Student: The target is an ABC transporter ATP-binding protein from Pseudomonadota, possibly a single domain: MSARIEIHNANKVFGHGPRAITALEGADLDIRPNEFVTFVGASGCGKSTLLRMIGGLESLSSGSIAVNGQPITGPGVDRAMVFQHYSLYPWLSVLDNIRFCRQLKAHTRDRTSADVEKASGRADALIRLMGLSHVAHAYPSQLSGGMQQRVAIARALMSRPPVLLMDEPFGALDAQTREVMHDLIRHVHRIEGSTIIFVTHDVEEAIYLGQRIVLMAPRPG

The starting design is a 64-residue minibinder: MPQLIIFAGGKASVSFPPISDEYIKKEYAKFLEENKEKWKNYDPDDEEVYKAFLKDFIEFLLSQ

Backbone model:
């Protein structure tokens, strides 16, 4: 399951008057379904701003962004976010963190036994995909940073999102762990088929992962 | 082989190469001249060589 992302003349300005900061100016980009696209640039260059705008966490100043032809109006079930810092619930096990997807019908008052069974089967499949079977009943404090990030990715995948948005997801990991995570996310992309946007400041990471590399470079004025 | 798209001043260039943006053409020419010896035997059909070339060019553009 995947989605096309259409970005037309997207602009973002923070503030007003002489202190206004232009974070993004005139961005045009067409991302095809199932594409793995990496965004790379210097710190503060607007790459995370564009990612958050696609996620609906940041509004556009002007222009448009559409996912499968539908304009972005805010956060939605069709786009899952993964951030650099783990946001796992420390009182829930690995399995329970992954199952905690508020967008699933299995967590509603209208749920059926079939809805609960589908969520359990999906979580078990993600546990296997992410190599977490041996720690399914462990708690976040018992996990390495790399394992915690695998749990966060698995949780983001619970809703079968057509778009996965990743903001420096491996930035806090050591070099050996990052290499393992690179191979893992490539495998996840093959299996899940999502459209992936991956923001990084690491040029080698962007080149290794991306089918297309979007460089956000300065232009002297 | 990965394609490069450049946002310079807000507009994306088409895939690299060819380069349609005049500022980026100038920077690419400067990059080639400054790195002439390293890339004199550059083979764009070798994926690992191409990726190494992209890394150098991306880093060059980021340093401007």
């Amino acid at each position: 399951m995947s989605a096309r992302i259409e970005i037309h003349n997207a602009n973002k300005v923070f503030g007003h008057g002489p202190r206004a900061i232009t974070a993004l100016e005139g961005a045009d980009l067409d991302i095809r379904p199932n594409e793995f696209v990496t965004f790379v640039g210097a710190s503060g260059c607007g790459k995370s701003t564009l990612l958050r705008m696609i996620g609906g966490l940041e509004s556009l100043s002007s222009g448009s962004i559409a996912v499968n032809g539908q304009p972005i109006t805010g956060p939605g079930v069709d786009r899952a976010m993964v951030f650099q810092h783990y946001s796992l619930y420390p009182w829930l096990s690995v399995l329970d963190n992954i199952r905690f997807c508020r967008q699933l019908k299995a967590h509603t008052r209208d749920r059926t036994s079939a809805d609960v069974e589908k969520a359990s089967g999906r979580a078990d499949a993600l546990i296997r995909l992410m190599g977490l079977s041996h720690v399914a009943h462990a708690y976040p404090s018992q996990l390495s940073g790399g394992m915690q990030q695998r749990v966060a990715i698995a949780r983001a995948l619970m809703s079968r999102p057509p778009v996965l948005l990743m903001d420096e997801p491996f930035g806090a990991l050591d070099a050996q762990t990052r290499e393992v995570m690179h191979d893992l996310i490539r495998h996840v992309h093959r299996i899940e088929g999502s459209t992936i946007i991956f923001v990084t400041h690491d040029v080698e990471e962007a080149i290794y992962l991306g089918q297309r590399i979007v460089l956000m470079a300065p232009r002297p004025g | 082989m990965p394609q490069l798209i450049i946002f310079a001043g807000g507009k994306a260039s088409v895939s690299f190469p060819p380069i349609s943006d005049e500022y980026i053409k100038k920077e690419y020419a400067k990059f080639l001249e400054e790195n002439k010896e390293k890339w004199k035997n550059y083979d764009p059909d070798d994926e690992e060589v191409y990726k190494a070339f992209l890394k150098d060019f991306i880093e060059f553009l980021l340093s401007q």

Where do they meet?

Tutor: The binder's first strand pairs with a target strand, making backbone hydrogen bonds from target Gln211 to Ala217. Its second helix covers target Val203, Ile207 and Leu215, while binder Asp21 and Tyr23 meet target Arg219. All structures and binding outcomes here are computed, not measured.

Student: True or false: changing binder glutamine 3 to asparagine, lysine 51 to arginine and leucine 61 to tyrosine weakens binding.

Tutor: True, predicted binding is far weaker. Asn3 loses the backbone bonds to target Gln211 and Ile213, Arg51 approaches the like-charged target Arg186, and Tyr61 reaches target Ala217. The binder shifts, breaking its Asp21 salt bridge to target Arg219. Any of these substitutions could contribute.

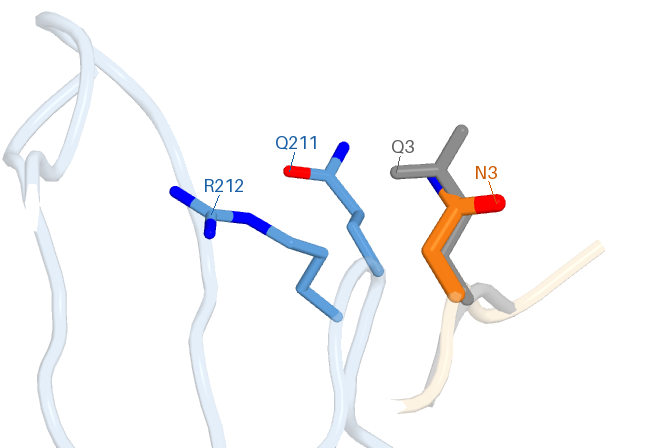
Glutamine 3 to asparagine near target Gln211 and Arg212, with the old side chain gray, the new orange and the target blue. Dashes in these pictures mark polar contacts in a single prediction; the text goes by what most predictions agree on, which may be fewer bonds.

Student: Would glutamine 3 to glutamate, valine 14 to serine and aspartate 46 to asparagine mature affinity?

Tutor: Yes, predicted affinity improves, and this variant becomes the current lead. Glu3 keeps the same backbone bonds and still lies against target Arg212, whose positive charge may suit it. Positions 14 and 46 have no lasting target contact, so the contacts don't settle which substitution helps.

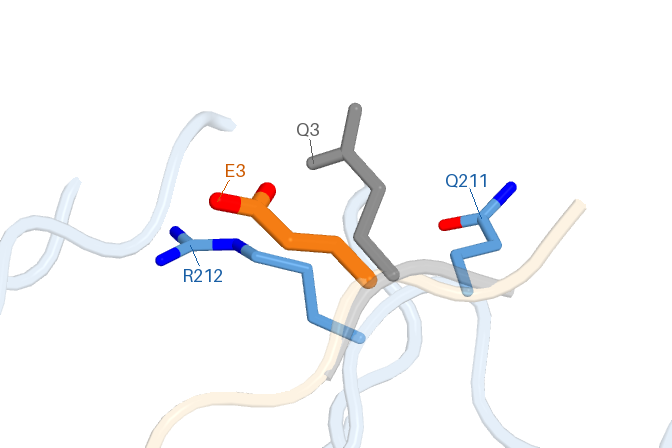
Glutamine 3 to glutamate, beside target Gln211 and Arg212.

Student: What happens with glutamate 3 to glutamine, lysine 11 to arginine and isoleucine 58 to arginine?

Tutor: Predicted binding deteriorates sharply, and the binder cannot be reliably placed. Ile58 normally rests on target Val203, Ile207 and Leu215. Burying a charge among those hydrophobic side chains is a plausible cause, though it isn't isolated.

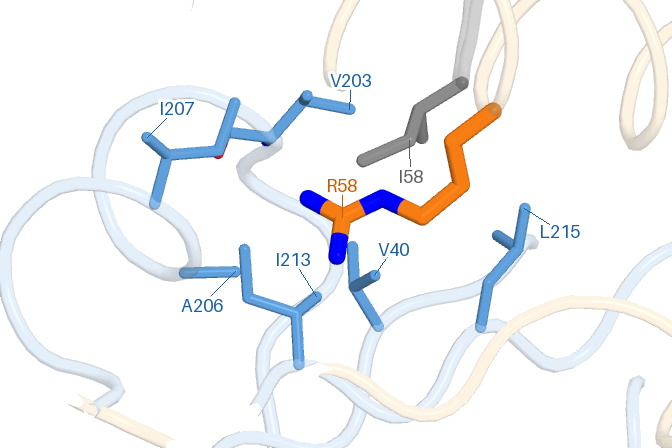
Isoleucine 58 to arginine, overlaid on the lead's pose near target Val203, Ile207 and Leu215.

Student: Do phenylalanine 7 to methionine, alanine 8 to histidine and aspartate 45 to glutamate leave binding unchanged?

Tutor: Yes, essentially, in the prediction. Flexible, hydrophobic Met7 keeps the ring's contacts with target Ala27 and Val214, though not Met216. His8 touches target Arg219 without alanine's backbone bond, and position 45 stays off the interface. The current lead stands.

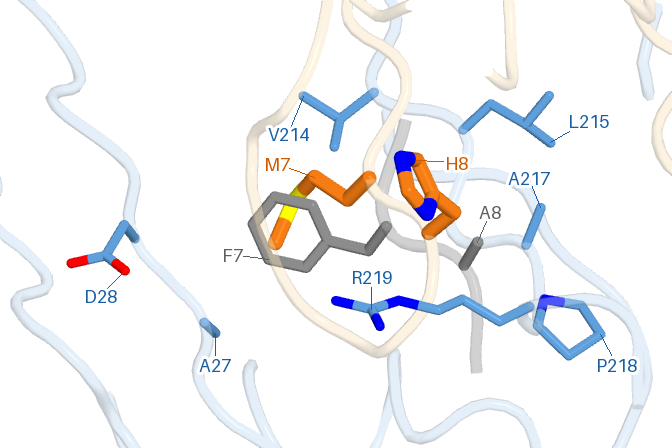
Phenylalanine 7 to methionine and alanine 8 to histidine, near target Ala27, Val214 and Arg219.

Student: Say the binder takes glutamate 3 to arginine and phenylalanine 7 to isoleucine. Gain, loss, or no real change?

Tutor: A large predicted loss. Both positions keep their backbone bonds, but Arg3 leaves target Arg212, perhaps through repulsion, and the shorter, branched Ile7 misses target Ala27 and Met216. The binder moves, and its Ile58 loses target Leu215.

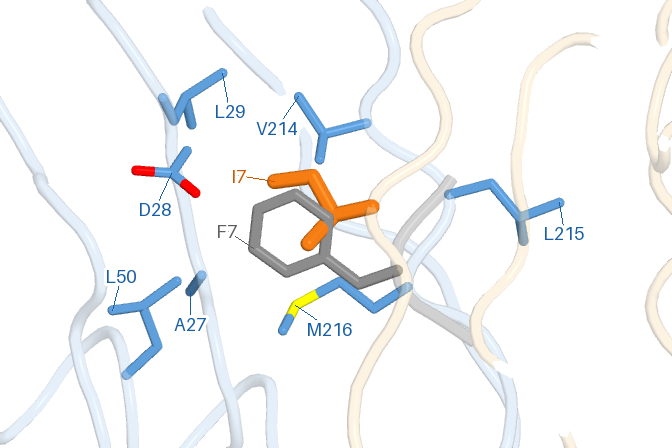
Phenylalanine 7 to isoleucine, with target Ala27, Val214 and Met216.

Student: True or false: isoleucine 6 to alanine, tyrosine 23 to phenylalanine and lysine 51 to arginine make a weaker binder.

Tutor: True, much weaker as modelled. Ala6 still touches target Leu215, with less hydrophobic surface to offer. Phe23 keeps target Pro220 but loses Arg219, and binder Gly9 loses its backbone bond to target Ala217. New hydrogen bonds, including one from Arg51 to the backbone of target Ile207, apparently cannot compensate.

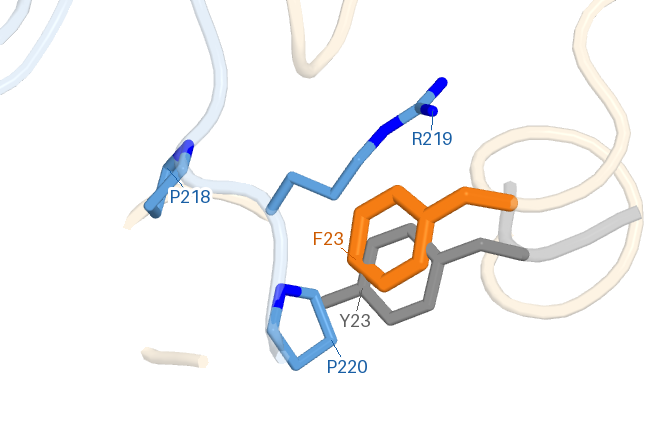
Tyrosine 23 to phenylalanine, beside target Pro218, Arg219 and Pro220.

Student: Would proline 18 to asparagine with lysine 25 to glutamine count as affinity-maturing?

Tutor: Yes, computed affinity rises, and both join the earlier substitutions in the current lead. Neither position holds a target contact before or after, so the interface offers no direct explanation. An effect on the binder's own loop or first helix is possible.

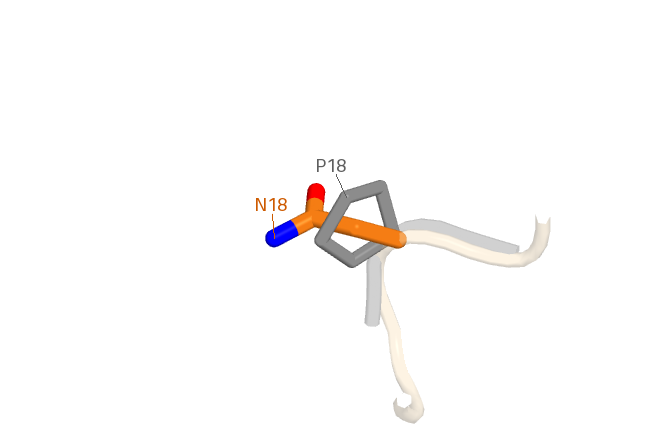
Proline 18 to asparagine, with no target residue close enough to draw.

Student: What happens when the binder carries phenylalanine 7 to leucine, glycine 10 to alanine and leucine 62 to alanine?

Tutor: Binding is expected to deteriorate greatly. Leu7 loses target Ala27, and little Ala62 no longer reaches target Gly41 or Leu215. Ala10 loses the backbone bond to target Glu25, perhaps because this loop uses a conformation easier for glycine. The salt bridge to target Arg219 also disappears.

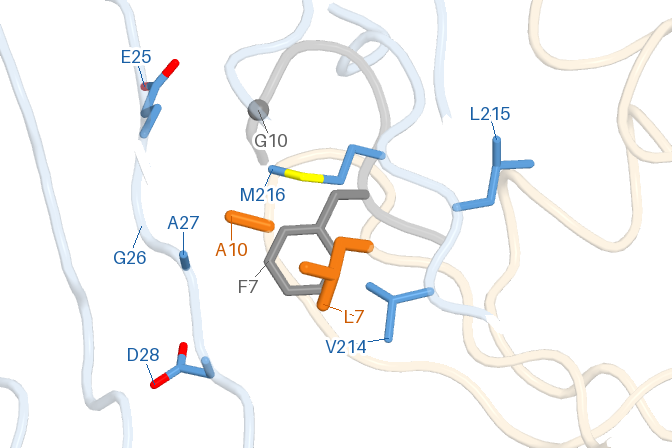
Phenylalanine 7 to leucine and glycine 10 to alanine, near target Glu25, Ala27 and Val214.

Student: Do alanine 12 to threonine and isoleucine 58 to phenylalanine leave binding unchanged?

Tutor: No, predicted binding falls steeply, despite new contacts. Thr12 bonds to the target backbone at Gly26 and Asp28, and Phe58 adds target Val40 and Ile213. However, binder Ile5, Ile6 and Lys55 lose their packing against target Val214, Leu215 and Ile207, respectively. The extra bulk may disturb the surrounding fit.

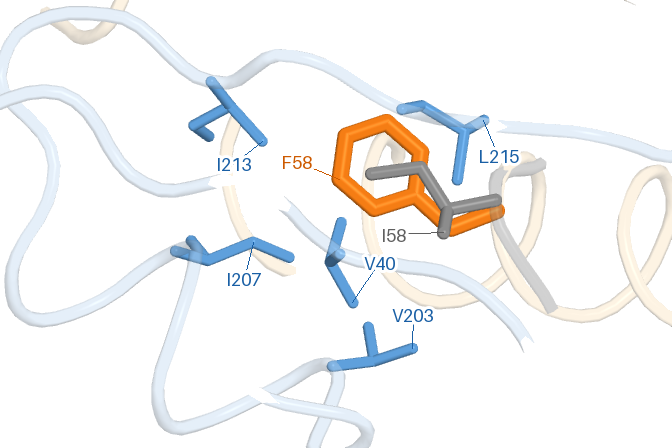
Isoleucine 58 to phenylalanine, among target Val40, Val203, Ile207, Ile213 and Leu215.

Student: Suppose we introduce isoleucine 5 to methionine and lysine 11 to arginine. Gain, loss, or neither?

Tutor: No real predicted change, so neither is kept. Met5 preserves the strand pairing while trading target Val214 for Leu29. Arg11 gains a salt bridge to target Glu25, but binder Ala8 loses its bond to target Arg219. Such exchanges may cancel out.

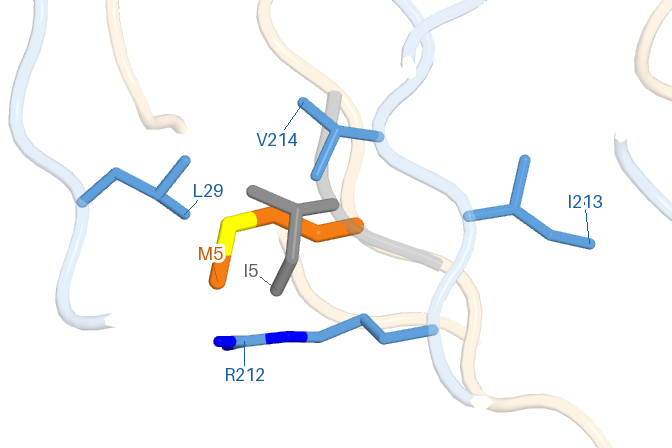
Isoleucine 5 to methionine, near target Leu29 and Val214.

Student: True or false: glycine 9 to tyrosine with leucine 54 to tryptophan weakens binding.

Tutor: True, severely in the prediction, with no dependable bound arrangement. In the current lead, Gly9 bonds to the backbone of target Ala217, and Leu54 only grazes target Ile207 and Ile213. Large rings may not fit the loop or the space around the helix.

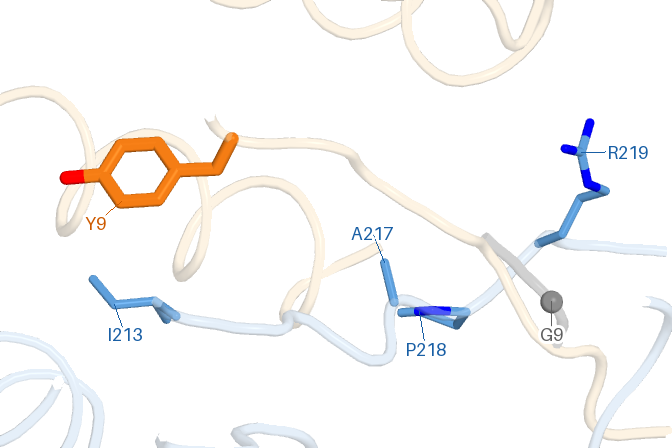
Glycine 9 to tyrosine, overlaid on the lead's pose near target Ala217, Pro218 and Arg219.

Student: Would glutamate 27 to glutamine and phenylalanine 57 to tyrosine mature affinity?

Tutor: No, modelled affinity stays flat, and the current lead remains. Neither helical position engages the target, before or after. Binder Lys55 slips off target Ile207 at little apparent cost.

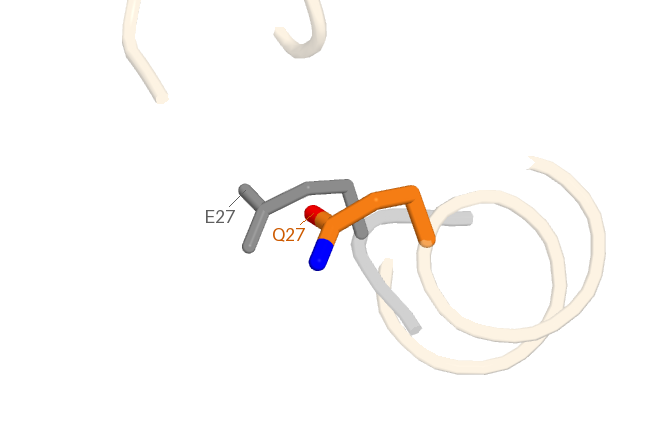
Glutamate 27 to glutamine, with no target residue within drawing distance.

Student: What happens with glutamate 3 to isoleucine and tyrosine 23 to phenylalanine?

Tutor: Predicted binding gets far worse. Ile3 keeps the backbone bond to target Ile213 but loses both target Gln211 and Arg212, suggesting a loosened strand end. Phe23 retains target Arg219 and Pro220, although its missing hydroxyl could still matter.

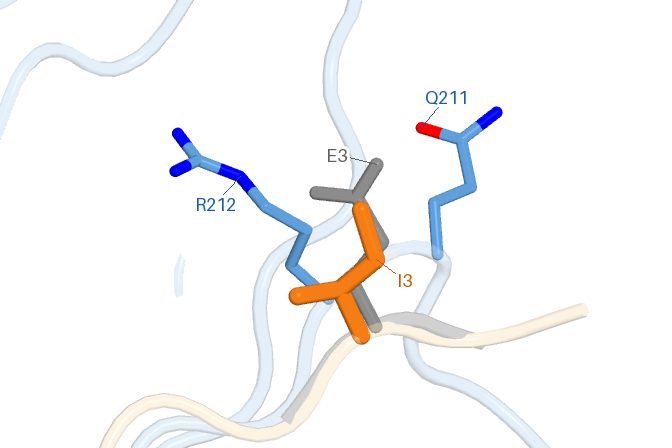
Glutamate 3 to isoleucine, beside target Gln211 and Arg212.

Student: Is binding unchanged by leucine 4 to tyrosine, phenylalanine 7 to leucine and alanine 12 to serine?

Tutor: No, computed binding drops a long way. Tyr4 loses leucine's contact with target Ile213, Leu7 merely brushes target Val214 and Leu215, and Ser12 makes no lasting contact. The binder shifts and position 7 loses its backbone bonds, suggesting that side-chain fit helps hold the strands together.

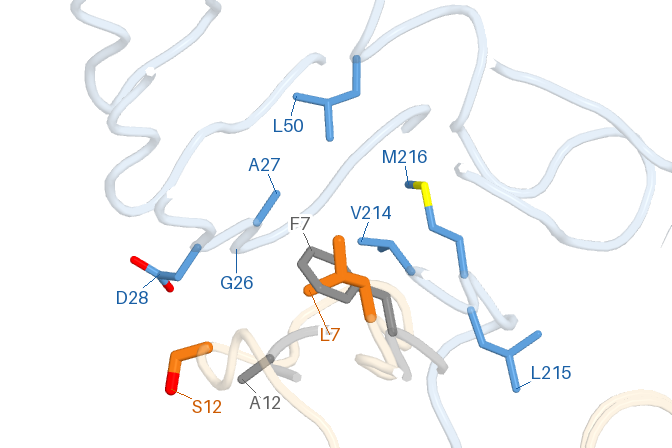
Phenylalanine 7 to leucine and alanine 12 to serine, near target Gly26, Ala27 and Val214.

Student: Say we combine aspartate 21 to alanine with leucine 54 to asparagine. Gain, loss, or no real change?

Tutor: A heavy predicted loss, with no trustworthy placement. Alanine cannot form Asp21's salt bridge to target Arg219. Leu54 has little target contact, so a polar replacement might instead upset the binder's own packing. The two effects cannot be separated.

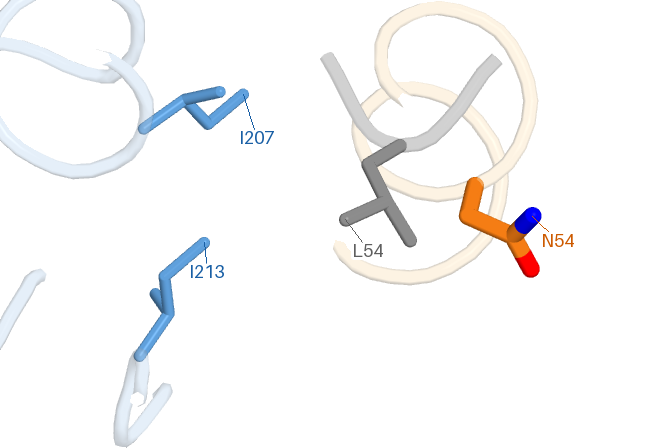
Leucine 54 to asparagine, overlaid on the lead's pose near target Ile207 and Ile213.

Student: True or false: phenylalanine 7 to methionine, leucine 54 to alanine and leucine 61 to glutamine weaken binding.

Tutor: True, the predicted weakening is large. Met7 loses target Ala27 and Met216, Ala54 skims target Ile207, and Gln61 puts a polar side chain against target Leu215. Binder Gly9 also loses its backbone bond. Since Met7 is tolerated in an earlier variant, losing the helical leucines is the likelier cause.

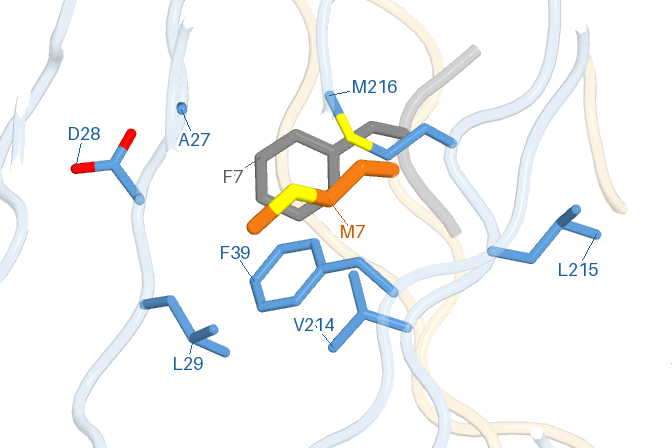
Phenylalanine 7 to methionine, with target Ala27, Val214 and Met216.

Student: Would glutamate 3 to glycine, phenylalanine 7 to tyrosine and lysine 55 to methionine mature affinity?

Tutor: No, predicted affinity stays about level. Gly3 loses target Arg212 but keeps the backbone bonds, so glutamate seems dispensable here. Tyr7 holds target Ala27 and Val214, giving up Met216 while bonding to the backbone of target Asp28. Met55 keeps target Glu204 and Ile207 but loses Val203.

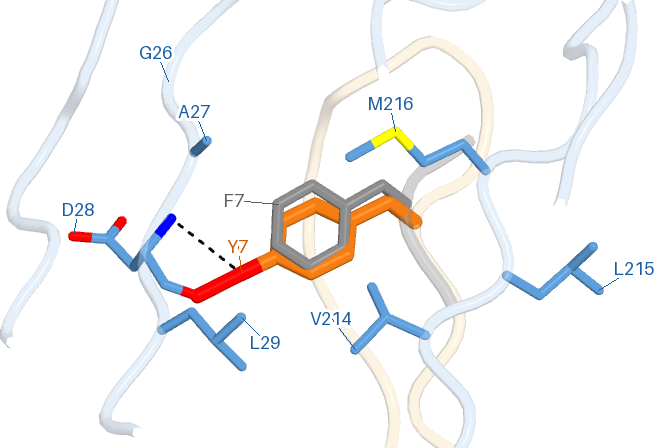
Phenylalanine 7 to tyrosine, near target Ala27, Asp28 and Val214.

Student: Which design comes out best overall?

Tutor: The current lead, predicted to bind far better than the start. It carries glutamine 3 to glutamate, valine 14 to serine, proline 18 to asparagine, lysine 25 to glutamine and aspartate 46 to asparagine: MPELIIFAGGKASSSFPNISDEYIQKEYAKFLEENKEKWKNYDPDNEEVYKAFLKDFIEFLLSQ

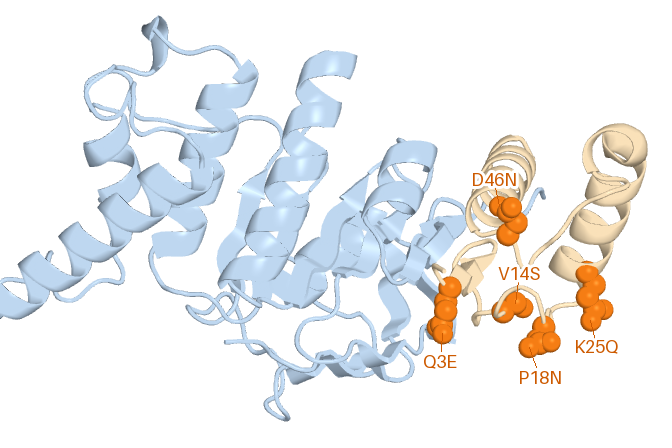
The final complex, with the target pale blue, the binder pale orange and side chains differing from the start as orange spheres.

Student: So what does this target want from a binder?

Tutor: The predictions favor a strand whose backbone at positions 3, 5 and 7 pairs along target Gln211 to Ala217, with hydrophobic residues at 4 to 6 and glycines at 9 and 10. Glutamate suits position 3. Position 7 favors a side chain reaching target Ala27 as well as Val214: phenylalanine, tyrosine or sometimes methionine.

They also favor aliphatic Ile58, Leu61 and Leu62 over the target's hydrophobic patch, Leu54 nearby, and Asp21 and Tyr23 beside target Arg219. The gains come with these anchors intact, mostly alongside polar substitutions away from the interface.

Because substitutions come in groups, individual blame is an inference. Still, the predictions argue against leucine or isoleucine at 7, larger residues at 9 and 10, phenylalanine at 23, and charged, polar, tiny or aromatic replacements for those aliphatic helix residues.